# Side-chain choices for a minibinder against an archaeal 16S rRNA aminocarboxypropyltransferase

This site on the archaeal 16S rRNA aminocarboxypropyltransferase poses a mixed chemical problem. Its loops and helices present greasy side chains beside charges and exposed backbone, and any polar group a binder covers gives up contact with water. Here a helical minibinder of 77 residues meets that surface, and each mutant is compared with the working design, the best variant so far. All the structures and binding effects described are computed, and none has been measured.

Target sequence: MENNPRLTVYHADQCAPKKCTGLKLKRFGFARIVKKIKFLPKRAIVLNPFSKIAFSASDRNRIQDFGLVALDCSWDKVQNVILKHVKGTSRCLPILIAGNPVNYGKTTKLTTVEALSAGLYISGFKEKAKTILSVFSWGHNFFDLNYELLERYCLAKNSTEIIQIQESISKDK

Starting binder sequence: QSYVEEELKDLQVLTFNAFSNILGDLMPKGMTLKDFLNMTAKELKAFIKKMAGDFAELFKDHLKDLDKVIAKQEAQQ

## The first helix and the target surface around it

The first mutant combines L to Y at position 14 with D to R at position 65. Binder L14, in the first helix, nestles among target K52, A54, C92 and I163, while D65, in the fourth helix, forms a salt bridge with that same lysine. The pair is predicted to diminish binding severely and is dropped. No reliable bound structure emerges. Crowding by tyrosine and repulsion between arginine and lysine are both plausible, but this mutant cannot separate them.

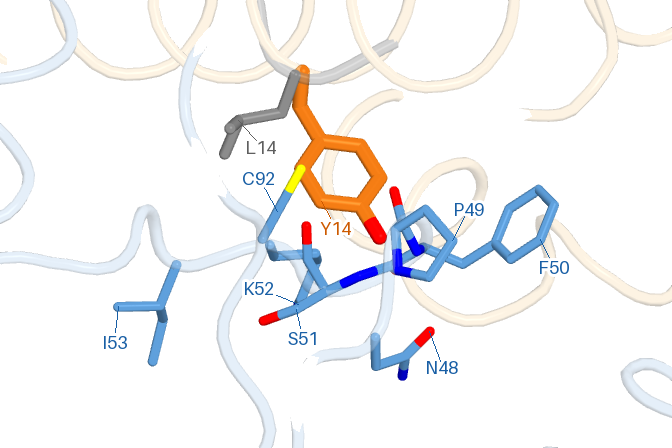
L to Y at position 14, laid onto the earlier design's pose near target F50, K52 and C92, with the old side chain gray, the new one orange and target residues blue. Each close-up shows one of several predicted models, with close polar atoms joined by dashes; the description keeps to bonds found in a majority of the models.

Binder N21 only grazes target P49, L93, T108 and K109. Substituting N to Q at position 21 is predicted to boost binding, and it enters the working design. Glutamine hydrogen-bonds to the backbone of target L93 and P94, and binder S20 gains a bond to the backbone of target T107. The extra methylene probably brings the amide within reach of the loop.

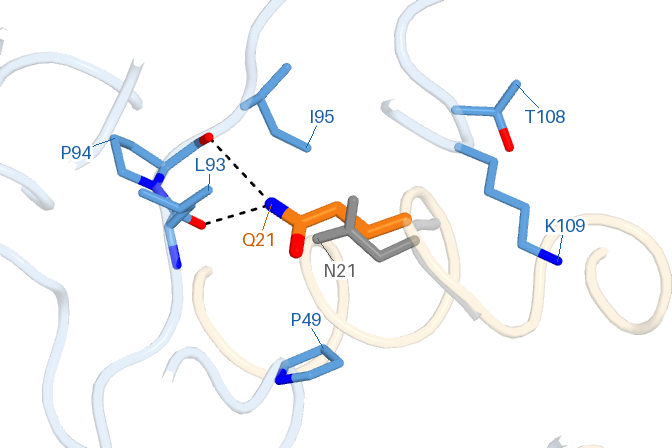
N to Q at position 21, beside target P49, L93 and P94.

With K to R at position 9, the residue replaced is a lysine salt-bridged to target E167. The substitution is predicted to be advantageous and is kept. Arginine preserves the bridge and also rests against target I163, suggesting that its longer side chain adds packing while supplying the same charge.

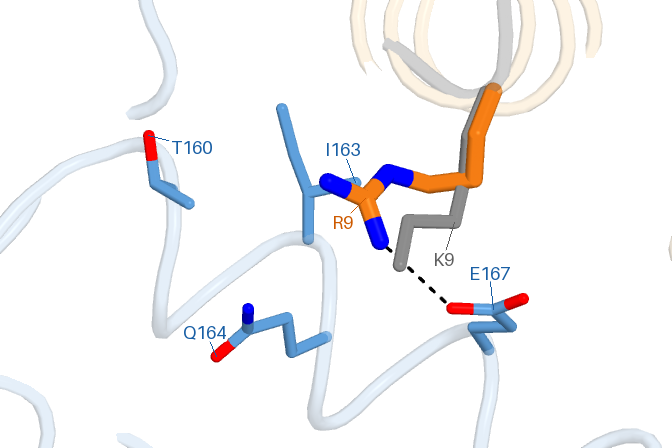
K to R at position 9, beside target I163 and E167.

## The second helix and the loop before it

L to F at position 33 alters a leucine lying against target Q166 and S170. This is predicted to diminish binding, so leucine stays. The ring additionally reaches target E167, while binder Q21 loses its bond to target P94. Phenylalanine may fit this polar helix surface awkwardly, although the contacts give no clear cause.

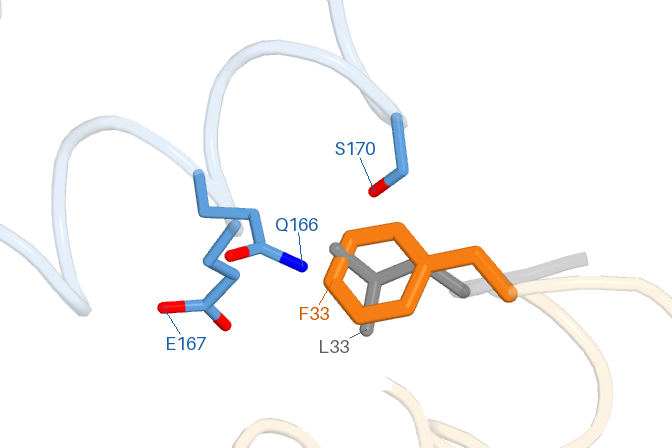
L to F at position 33, beside target Q166, E167 and S170.

The binder's loop residue D25 has no lasting contact with the target. D to Q at position 25 is predicted to leave binding essentially unchanged and is not adopted. Glutamine finds no partner either, which probably explains why removing the charge matters little.

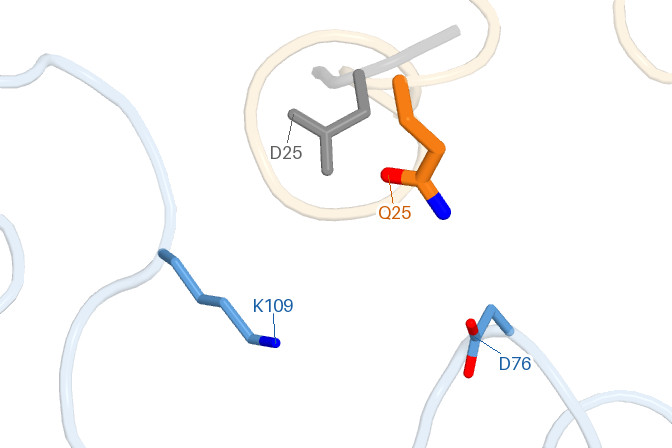
D to Q at position 25, with target D76 and K109.

## Facing the target loops around F50 and I95

One mutant pairs A to S at position 18 with E to K at position 57. The alanine touches target F50, and the glutamate touches target N80. The combination is predicted to be tolerated, without benefit, and is set aside. Serine hydrogen-bonds to the backbone of target P49, lysine makes no steady contact, and bonds to the backbone of target T107 and P94 disappear. Gains and losses may cancel.

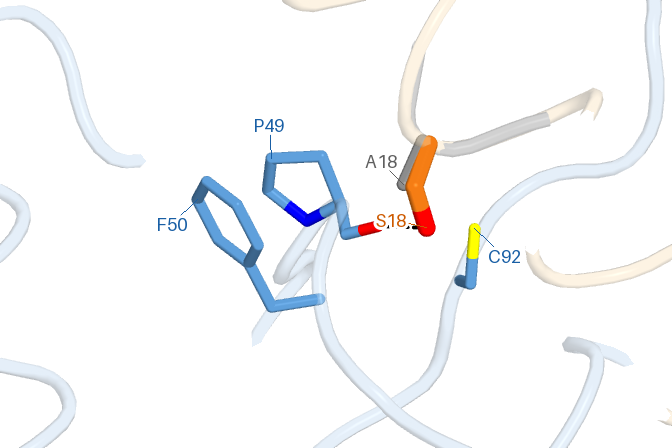
A to S at position 18, beside target P49, F50 and C92.

In the working design, binder L14 sits against target K52 and I163. L to K at position 14 is predicted to be severely damaging, and leucine is retained. The mutant cannot be placed on the target with confidence. Burying a charge beside target K52 would likely be costly, and a preference for a compact hydrophobic residue would fit the tyrosine mutant too.

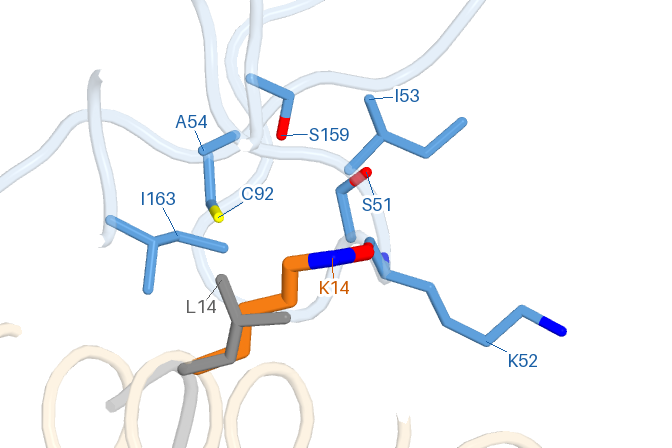
L to K at position 14, with target K52, A54, C92 and I163.

F to K at position 16 replaces a ring that leans on target I95. Binding is predicted to diminish, so phenylalanine remains. Lysine merely brushes target I95 and T107, and binder S20 and Q21 lose their bonds to the target backbone. The ring plausibly steadies this whole stretch, and a new salt bridge from binder D25 to target K106 appears not to compensate.

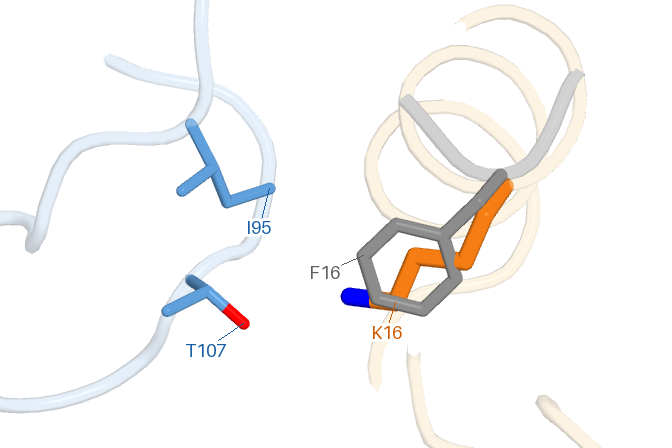
F to K at position 16, beside target I95 and T107.

Binder D61 rests against target K52. D to E at position 61 is predicted to be neutral and is not carried forward. Glutamate touches the same lysine, so either length of acid seems to serve.

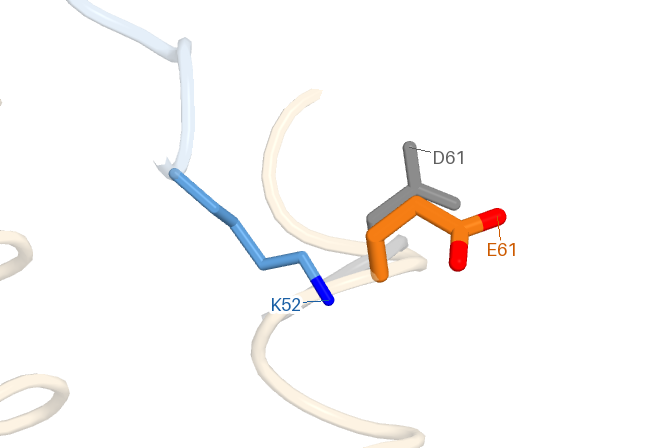
D to E at position 61, beside target K52.

## The end of the first helix and the interface rim

S to A at position 20 comes together with H to K at position 62. The serine hydrogen-bonds to target T107 and, through its own backbone, to T108; the histidine lies against target F50 and K52. The pair is predicted to be tolerated, leaving the working design as it is. Alanine touches target T108 and lysine bonds to the backbone of target F50. Binder Q21 trades its backbone bonds for packing against target P49 and W75, so new contacts may offset the lost ones.

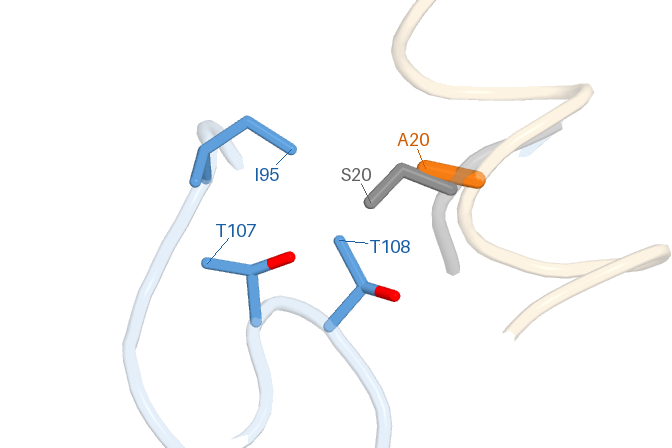
S to A at position 20, beside target I95, T107 and T108.

Another mutant joins S to A at position 20 with T to S at position 40, a loop site with no steady target contact. Predicted binding is about the same, and neither substitution is kept. Binder A20 retains the backbone bond to target T108, while binder S40 stays unengaged. The hydroxyl at position 20 therefore looks dispensable.

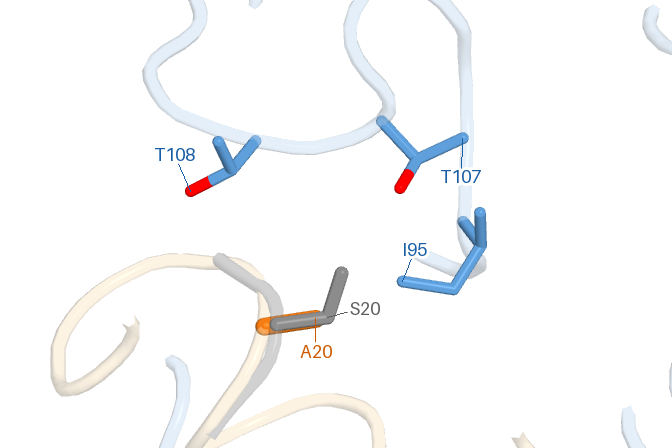
S to A at position 20, with target I95, T107 and T108 drawn nearby.

L to N at position 11 is combined with I to G at position 22. The leucine has no stable target partner, whereas the isoleucine contacts target P49, F50 and W75. The mutant is predicted to boost binding, and both substitutions join the working design. Asparagine stays out of contact, and glycine only skims the isoleucine's former partners. Binder E57 gains contact with target L83, while binder R9 loses target I163. These contacts do not explain the gain, and neither substitution can be credited alone.

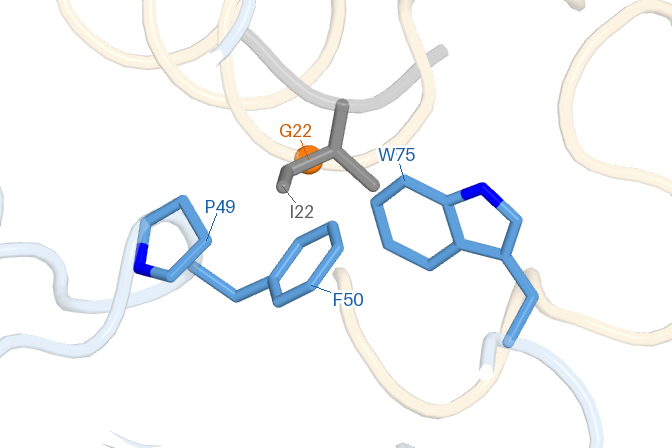
I to G at position 22, beside target P49, F50 and W75.

E to Q at position 57 removes the charge from the residue now touching target L83. It is predicted to make little difference, so glutamate stays. Glutamine keeps that contact, which apparently does not depend on charge.

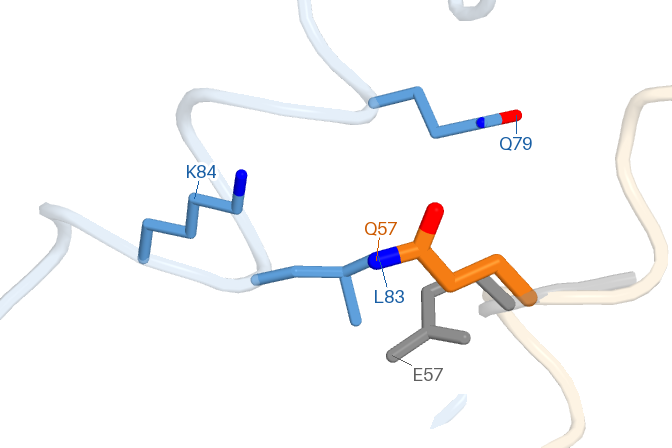
E to Q at position 57, beside target Q79, L83 and K84.

Binder S20 now shares a backbone-to-backbone hydrogen bond with target K109. S to I at position 20 is predicted to be tolerated but no better, and the working design stands. Isoleucine settles against target I95, T107 and T108, perhaps gaining about as much through packing as it gives up with the bond.

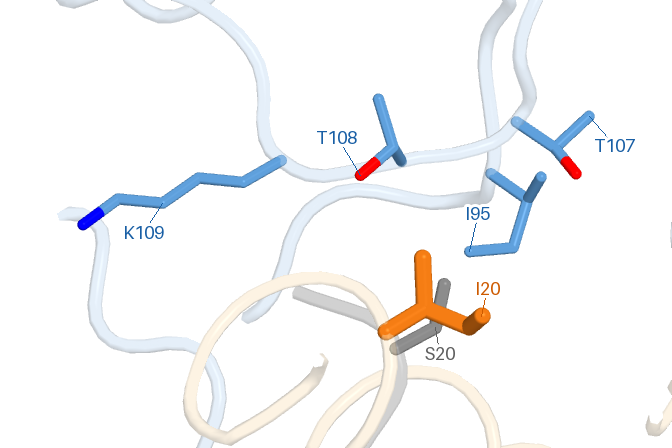
S to I at position 20, beside target I95, T107, T108 and K109.

A related mutant combines S to I at position 20 with F to Y at position 55, where the loop phenylalanine lightly brushes target W75 and Q79. The pair is predicted to be advantageous, and both are kept. Isoleucine packs as before, tyrosine makes no steady contact, and binder R9 and Q21 pick up target I163 and P49, respectively. Since isoleucine alone is neutral, tyrosine seems to contribute, independently or together with it. The effect may be indirect, as no tyrosine contact accounts for it.

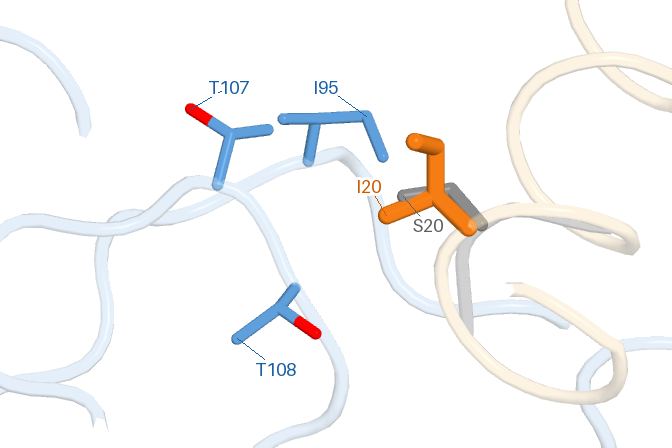
S to I at position 20, beside target I95, T107 and T108.

## The interface as a whole

This last mutant is the best overall and is predicted to bind far better than the start. It differs by carrying R9, N11, I20, Q21, G22 and Y55.

Final binder sequence: QSYVEEELRDNQVLTFNAFIQGLGDLMPKGMTLKDFLNMTAKELKAFIKKMAGDYAELFKDHLKDLDKVIAKQEAQQ

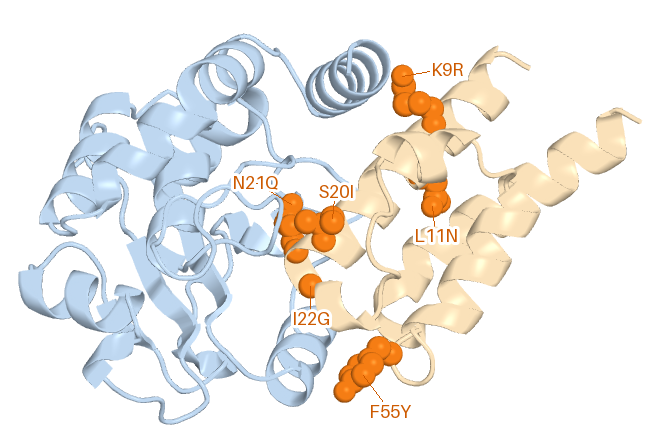
The final complex, with the target pale blue, the binder pale orange and side chains that differ from the start as orange spheres.

The predictions favor an interface carried largely by the binder's first helix. They support leucine at position 14 between target K52 and I163, phenylalanine at 16 against target I95, arginine at 9 beside target E167, and glutamine at 21 reaching the backbone of target L93. Binder A18, L23, L58, F59 and H62 surround target F50 in the model, and acids at binder positions 7, 61 and 65 pair with target lysines, though most of these are not tested singly. Position 20 accepts small or branched side chains, and positions 25 and 57 can lose their charge. Binder N11 with G22, and I20 with Y55, are favored as pairs.

The predictions argue most strongly against lysine at position 14, and against tyrosine there combined with arginine at 65. They also disfavor lysine at 16 and phenylalanine at 33. At positions 14, 16 and 33, they favor keeping hydrophobic side chains of the original size.